A surface that mixes exposed hydrocarbon with acidic side chains asks two things of a binder: cover the greasy parts, and leave the charges either solvated or paired. This site on a DUF2470 domain-containing protein from Cyanobacteriota posed that problem across a helix, a strand and the loops beside them. The binder was a nanobody, and every structure and binding effect described here was computed, not measured.

Target sequence: MSGSISKNISDRICKHMNEDHIDALLIYAQVYGSVEDASAAQMQAIDNHGMDLNVQVFDGAAVPVRINFDHTLSDAEDAHHTLIEMVKRARQSPRSPHQAMSKSRL

Starting nanobody: EVQLVESGGGLVQPGGSLTLSCAASGSSSRILAAAWYRQAPGKKRELVAGISLLGTLKYMDSVKGRFTISRDNAKNSVYLQMNSLRAEDTAVYYCAATLSGLGARWYWGQGTLVTVSS

Predicted structure:
């Protein structure tokens, strides 16, 4: 399939995200995966329709979380842009009370 | 080598207060999620308080209202304010955190002793 995200491409994206972008993974888990107290996350796979994360809440067991994209990815470059846009949108759109955010800043 | 360094432990009377601090040293890596754990002699280590990247807080039931976890991103540090201390709070307190750019793992401090005794 032209534009499919192969296993090799998925593995490379996962390796990059797991090594360098743990902050983004936590945002995906908290905002799009609805795991508000996520404390660790790993990307296990990404395909043209979404991504699979393993997510932990502190010393709890890792739980699989599926996050679907809002469109079908056309290629790896679209995956890159989509992942960046998801972080930008999440940072712009508060999903938790301002009171909780104020406490965390201190 | 990146290390978390705790400080602020000591001997305190019941009803007293202590502030524990945890800083990441030896790196420009940022603290993302963080938690304080404690372990009393002969007991299992337990989560005391946690703070997620986006600021969601979690506390064990017995410390709610007495302890406050906070983060200072400018100092790359996490704090535990402990008020109204009780004898059962006596333990070694450990800071744990995930750090930016260092893979998906928890880093742990060496611990700081808190003793609550008359």
């Amino acid at each position: 399939m032209s534009g499919s995200i192969s296993k090799n491409i998925s593995d490379r994206i996962c390796k990059h995200m797991n090594e360098d972008h743990i902050d983004a993974l936590l945002i995906y888990a908290q905002v799009y995966g609805s795991v508000e107290d996520a404390s660790a996350a790993q990307m296990q796979a990404i395909d043209n329709h979404g991504m699979d994360l393993n997510v932990q809440v502190f010393d709890g067991a890792a739980v699989p979380v599926r996050i679907n994209f809002d469109h079908t990815l056309s290629d790896a470059e679209d995956a890159h842009h989509t992942l960046i846009e998801m972080v930008k949108r999440a940072r712009q759109s508060p999903r938790s009370p301002h009171q909780a955010m104020s406490k965390s800043r201190l | 080598e990146v290390q978390l360094v705790e400080s602020g432990g000591g001997l305190v009377q019941p009803g007293g207060s202590l502030t524990l601090s945890c800083a990441a040293s030896g790196s420009s890596s940022r603290i993302l999620a963080a938690a304080w754990y404690r372990q009393a002699p002969g007991k299992k280590r337990e989560l005391v308080a946690g703070i997620s990247l986006l600021g969601t807080l979690k506390y064990m039931d017995s410390v709610k209202g007495r302890f406050t976890i906070s983060r200072d991103n400018a100092k790359n540090s996490v704090y535990l304010q402990m008020n109204s201390l009780r004898a059962e709070d006596t333990a070694v307190y450990y800071c744990a955190a995930t750090l930016s750019g260092l893979g998906a793992r928890w880093y742990w401090g060496q611990g700081t002793l808190v003793t609550v005794s008359s």

Numbering runs sequentially along each chain, without an antibody scheme. At the start, nanobody Leu32 and Leu53 covered the target helix around Asp23 and Leu26, while nanobody Ala35, Leu47, Lys58 and Trp106 gathered around the target's Phe58. A script made each variant from the best design so far, the current lead.

## Variant 1: positions 32 and 54

Leu32→Ile/Leu54→Asn was predicted to bind more weakly than the starting design. Leu32, in CDR1, had rested against target Ile22, Asp23 and Leu26, and Leu54, in CDR2, against target Gln30. The variant had no reliable binding pose, so the effects of altered branching and added polarity remained unclear.

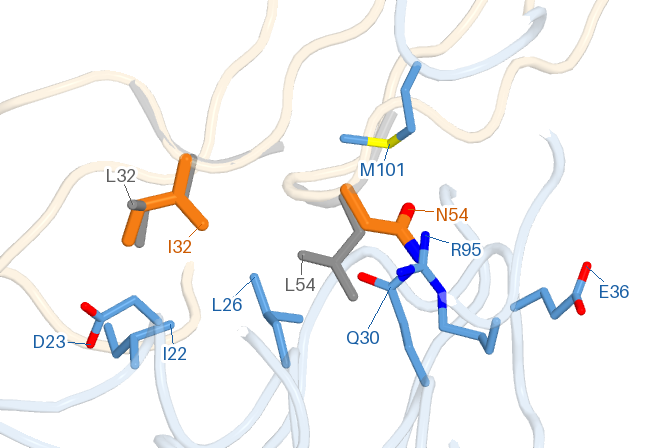
Leu32→Ile/Leu54→Asn is overlaid on the earlier pose, with old side chains in gray, new ones in orange and target residues, including Ile22, Leu26 and Gln30, in blue. The close-ups each come from a single predicted structure, whose polar contacts are dashed; the text goes by what most predictions agree on, which may be fewer bonds.

## Variant 2: positions 35 and 53

Ala35→Glu/Leu53→Ser underperformed in silico. Ala35 in CDR1 had touched target Phe58, and Leu53 in CDR2 had covered target Asp23 and Leu26. The new arrangement was uncertain, but either putting a charge beside an aromatic ring or removing hydrocarbon from the helix contact could have been costly.

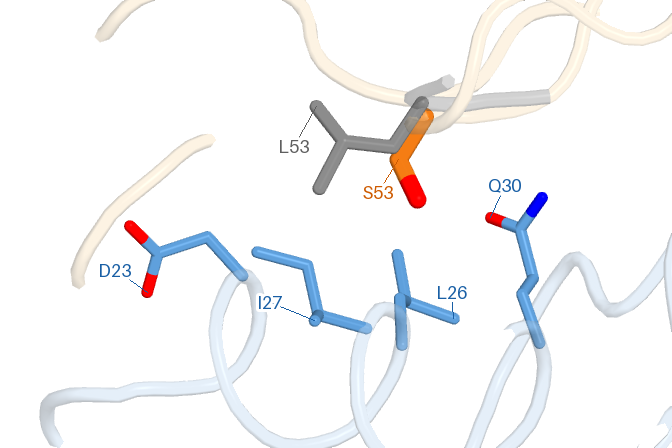
Leu53→Ser is placed on the earlier pose beside target Asp23, Leu26, Ile27 and Gln30.

## Variant 3: positions 53 and 98

Leu53→Tyr/Thr98→Ser gave a predicted gain and became the current lead. Tyrosine kept leucine's contacts with target Asp23 and Leu26 and extended to Ile27. In CDR3, Thr98 had only grazed target Leu26 and Ser39, whereas serine hydrogen-bonded to the Ser39 backbone.

Elsewhere, nanobody Lys58 gained a salt bridge to target Asp37, and nanobody Thr56 traded its contact with that aspartate for a hydrogen bond to target Gln30. Broader helix coverage and the new polar bonds may both have helped, and neither change could be credited alone.

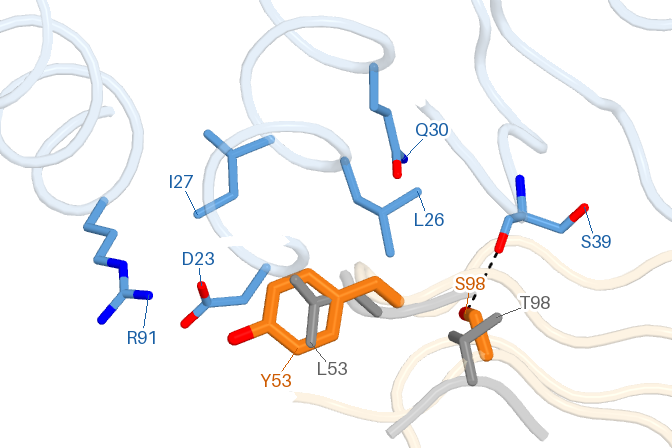
Leu53→Tyr/Thr98→Ser is shown with target Asp23, Leu26, Ile27 and Ser39.

## Variant 4: positions 51 and 54

For Ile51→Phe/Leu54→Ile, the result was a large predicted loss. Of these CDR2 residues, Ile51 had only brushed target Phe58, while Leu54 had leaned on target Gln30. No dependable complex emerged. A bulky ring or a branch near the backbone may have distorted the loop.

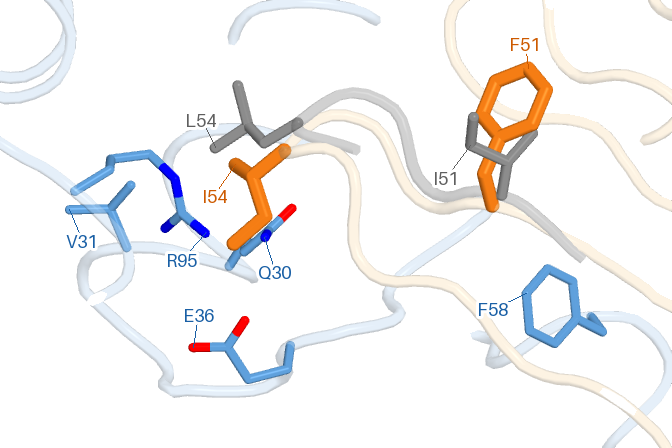
Ile51→Phe/Leu54→Ile is superimposed on the earlier pose near target Gln30, Glu36 and Phe58.

## Variant 5: position 53

Tyr53→Phe was predicted to bind more weakly. The ring still met target Asp23, Leu26 and Ile27, although target Gln30 lost its hydrogen bond to nanobody Thr56 and gained one to the backbone of nanobody Leu54. Because the change removed only a hydroxyl, that group appeared useful, but the ring's contacts did not show why.

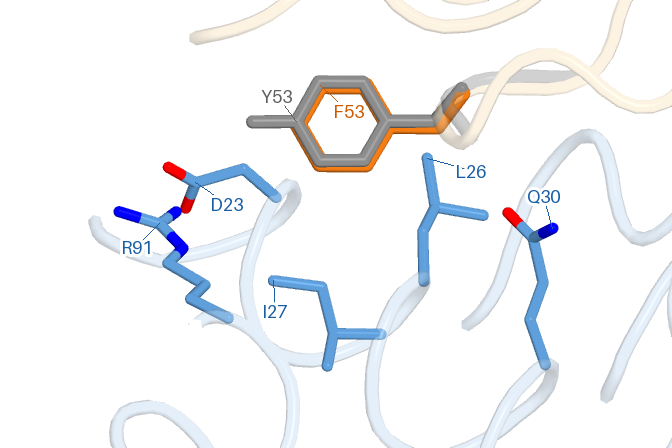
Tyr53→Phe appears alongside target Asp23, Leu26, Ile27, Gln30 and Arg91.

## Variant 6: position 53

Tyr53→Trp underperformed the current lead by a wide margin in silico. Tyrosine had lain along target Asp23, Leu26 and Ile27, but the tryptophan variant could not be placed with confidence. The larger double ring was perhaps a poor fit for this stretch of helix.

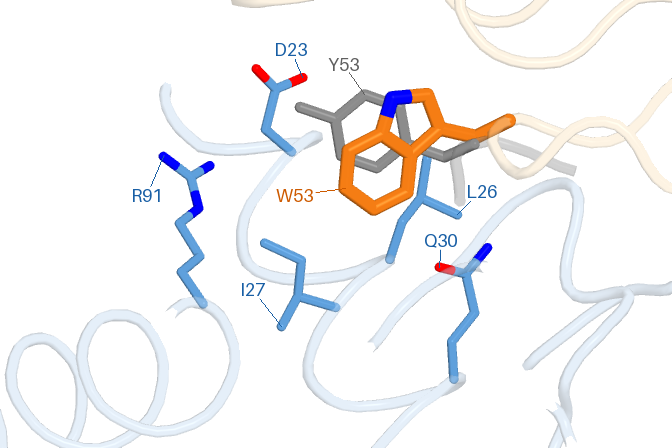
Tyr53→Trp is drawn with target Asp23, Leu26, Ile27, Gln30 and Arg91.

## Variant 7: positions 53 and 104

Tyr53→Pro/Ala104→Val brought a predicted loss. Proline kept only target Leu26, giving up Asp23 and Ile27. In CDR3, valine retained alanine's contact with target Gln42 and added Ile22, Ala40 and Ala41. Losing the ring or constraining the CDR2 backbone may have outweighed that extra packing, if the packing helped at all.

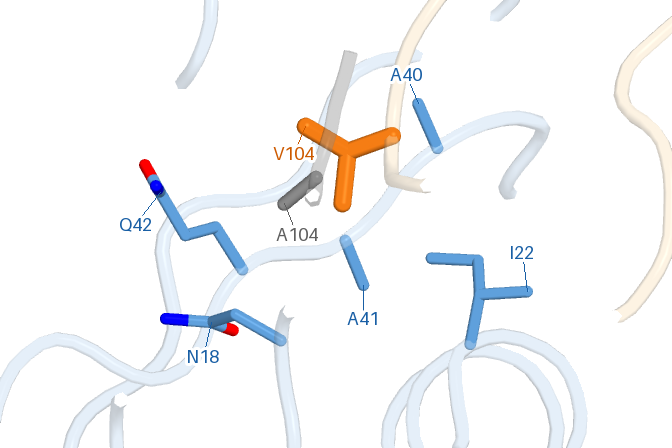
Ala104→Val is shown among target Asn18, Ile22, Ala40, Ala41 and Gln42.

## Variant 8: positions 55 and 99

Gly55→Ser/Leu99→Met left predicted binding about the same and was not carried forward. Position 55 in CDR2 made no lasting target contact with either residue, and position 99 in CDR3 only skimmed target Ile22 before and after. Both probably lay too far toward the margins for these changes to matter.

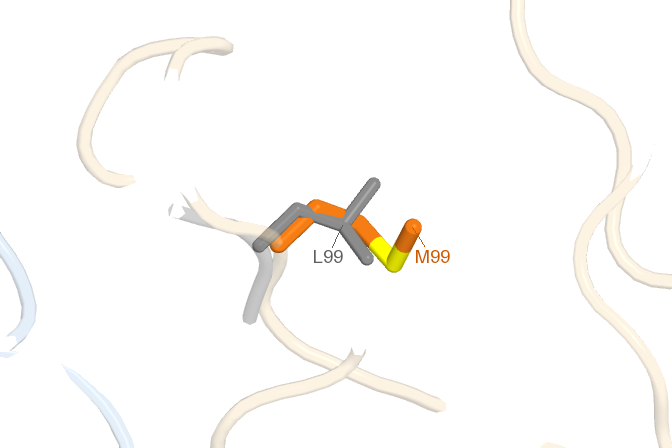
Leu99→Met is shown with no target residue close enough to draw.

## Variant 9: position 32

With Leu32→Val, the nanobody was predicted to bind more weakly. Leucine had spanned target Ile22, Asp23 and Leu26, while the valine variant had no well-defined pose. Valine is also hydrophobic but is shorter and branches earlier, which suggested that leucine's reach and shape mattered.

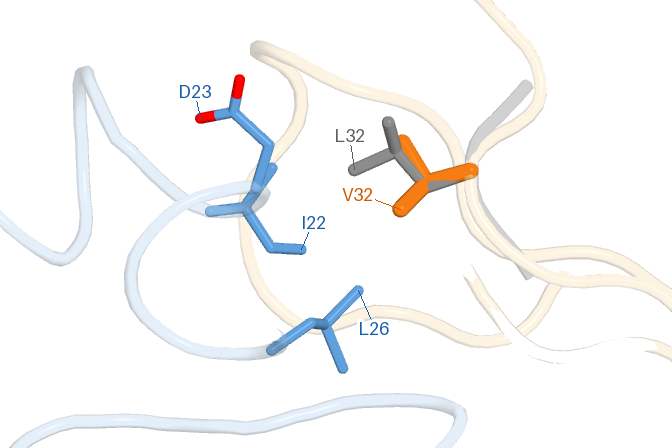
Leu32→Val appears beside target Ile22, Asp23 and Leu26.

## Variant 10: position 50

Gly50→Tyr produced a steep predicted loss. This CDR2 glycine had made only glancing contact with target Phe58, and the tyrosine variant's placement was unresolved. Having no side chain, glycine may have left room for the target's ring, so even a faint contact could mark a tight space.

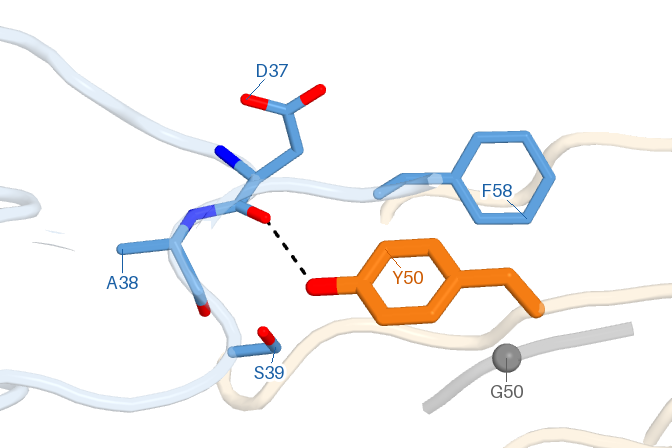
Gly50→Tyr is drawn with target Asp37, Ala38, Ser39 and Phe58.

## Variant 11: positions 32 and 104

Leu32→Lys/Ala104→Ile underperformed in silico. Lysine kept no steady hold on the target helix, and isoleucine only grazed target Gln42 and Gln56, where alanine had sat against Gln42.

The whole pose shifted. Nanobody Ala33 left target Ser39, nanobody Leu47 left target Phe58, and nanobody Ser52 lost its hydrogen bond to target Gln30. In exchange, nanobody Ser52, Tyr53 and Leu54 met target Ser39, Ile22 and Leu26, respectively. A charge may have been unwelcome on the helix's hydrocarbon patch, though the change at 104 could also have contributed.

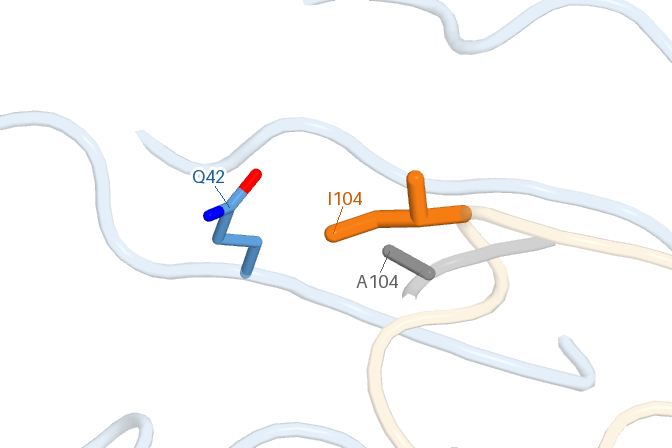
Ala104→Ile is shown near target Gln42, with the old binder laid onto the new pose.

## Variant 12: positions 53 and 104

Tyr53→Arg/Ala104→Tyr was predicted to bind much more weakly. The original residues had contacted the target's helix and its Gln42, respectively, and no trustworthy pose showed what their replacements did. Swapping a ring for a flexible cation at 53 and crowding position 104 were both plausible causes.

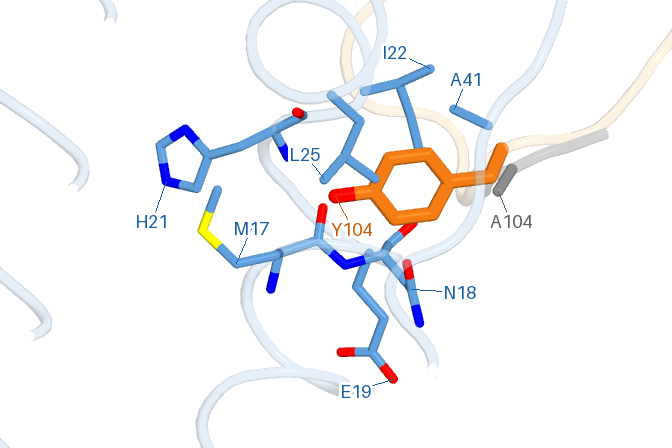
Ala104→Tyr is overlaid on the earlier pose near target Asn18, Glu19, Ile22 and Ala41.

## Variant 13: positions 32 and 103

Leu32→Ile/Gly103→Tyr led to a large predicted loss. Leu32 had covered the target helix, and Gly103 in CDR3 had lightly touched target Asn18, Glu19 and Ile22. The new contacts could not be established. Isoleucine branches early, like valine, and tyrosine may have lacked room, but their effects could not be separated.

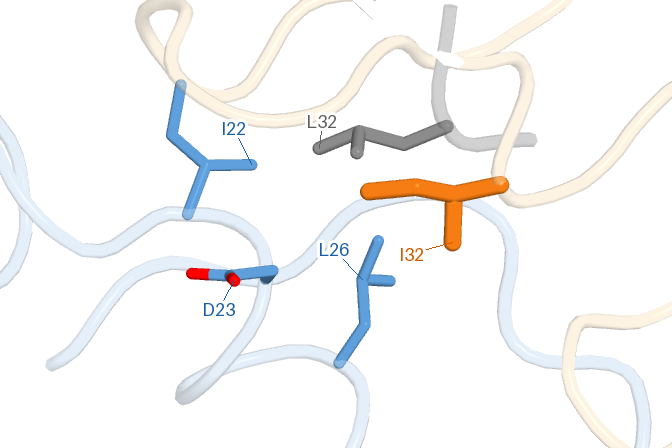
Leu32→Ile is shown next to target Ile22, Asp23 and Leu26.

## Variant 14: positions 29 and 58

Ser29→Val/Lys58→Arg outperformed the current lead in silico and replaced it. Position 29 in CDR1 had no persistent target contact in either form. In CDR2, arginine lay against target Asp37 and Phe58 but lacked lysine's salt bridge to Asp37, and nanobody Ser52 lost its contact with that aspartate. These contacts did not explain the gain or reveal which change supplied it.

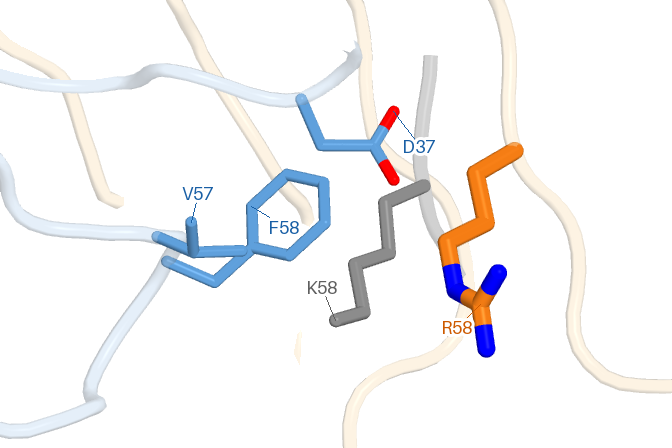
Lys58→Arg appears with target Asp37, Val57 and Phe58.

## Variant 15: positions 50 and 54

Gly50→Val/Leu54→Asn was predicted to bind far more weakly. In the current lead, Gly50 lay just within reach of target Phe58, and Leu54 rested on target Ile27 and Gln30. The variant yielded no convincing pose. Crowding at 50 would agree with the earlier tyrosine result, although asparagine at 54 had also been part of a predicted loss.

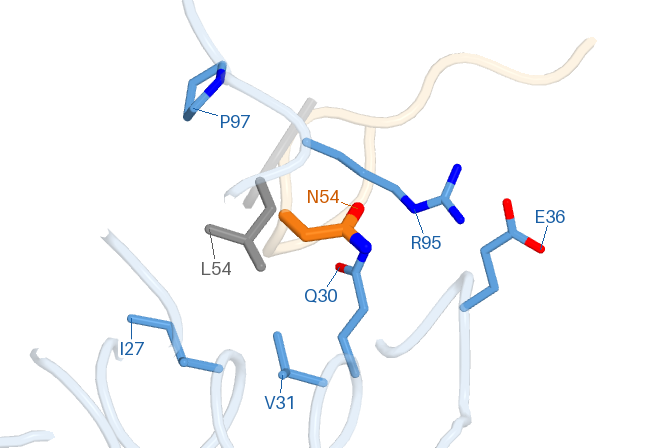
Leu54→Asn is placed on the earlier pose beside target Ile27, Gln30, Val31 and Glu36.

## Variant 16: position 106

Trp106→Leu was predicted to bind much more tightly and was kept. This CDR3 tryptophan had touched target Ser39, Phe58 and Asp59, whereas leucine retained only Ser39.

Other contacts rearranged. The nanobody's framework Tyr37 left target Asp59, moving its hydrogen bond from that residue's backbone to the backbone of Phe58, and framework Leu47 picked up contact with Asp59. Nanobody Ser52 gained a hydrogen bond to the backbone of target Glu36, while nanobody Thr56 lost its bond to target Gln30. The smaller side chain may have let the surrounding interface settle more favorably.

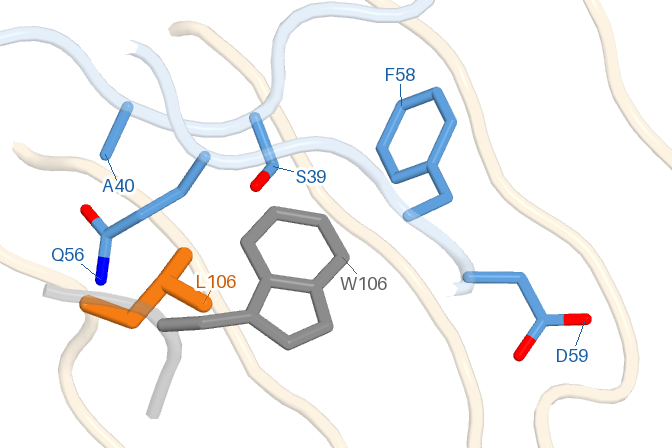
Trp106→Leu is drawn with target Ser39, Ala40, Gln56, Phe58 and Asp59.

## The resulting design

The best design overall carried Ser29→Val/Leu53→Tyr/Lys58→Arg/Thr98→Ser/Trp106→Leu. It was predicted to bind far more tightly than the start, with a confidently modelled interface.

Final nanobody: EVQLVESGGGLVQPGGSLTLSCAASGSSVRILAAAWYRQAPGKKRELVAGISYLGTLRYMDSVKGRFTISRDNAKNSVYLQMNSLRAEDTAVYYCAASLSGLGARLYWGQGTLVTVSS

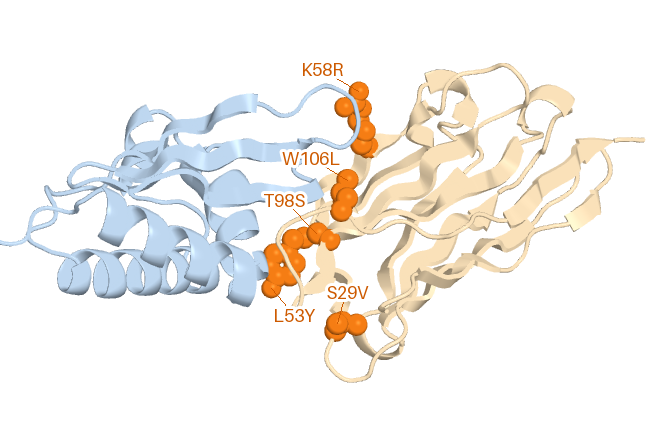
The whole final complex shows the target in pale blue, the binder in pale orange and the side chains that differ from the start as orange spheres.

## What the predictions favored

On the target helix, the predictions favored leucine at nanobody position 32 and tyrosine at 53, together covering target Ile22, Asp23, Leu26 and Ile27. Around target Phe58, the best design kept small residues, nanobody Ala35 and Gly50, along with framework Leu47 and Tyr37. Leucine was strongly preferred to tryptophan at nanobody position 106.

The target's polar groups had polar partners in the final model. Nanobody Ser52 and the CDR2 backbone hydrogen-bonded to target Gln30, nanobody Ser52 and Thr56 to target Glu36, and nanobody Ser98 to the backbone of target Ser39. The backbone of nanobody Ala104 engaged target Asn18 and Gln42, and nanobody Arg58 formed salt bridges with target Asp37 and Asp59. These bonds were not tested individually.

The clearest things to avoid in the nanobody were valine at 32, tyrosine at 50, and phenylalanine or especially tryptophan at 53. Charge at 32 or 35, replacement of Leu54 and added bulk at 103 or 104 were disfavored only in paired changes. Overall, the predictions favored closely sized hydrophobic side chains, short hydrogen-bonding ones beside them, and room for the target's Phe58.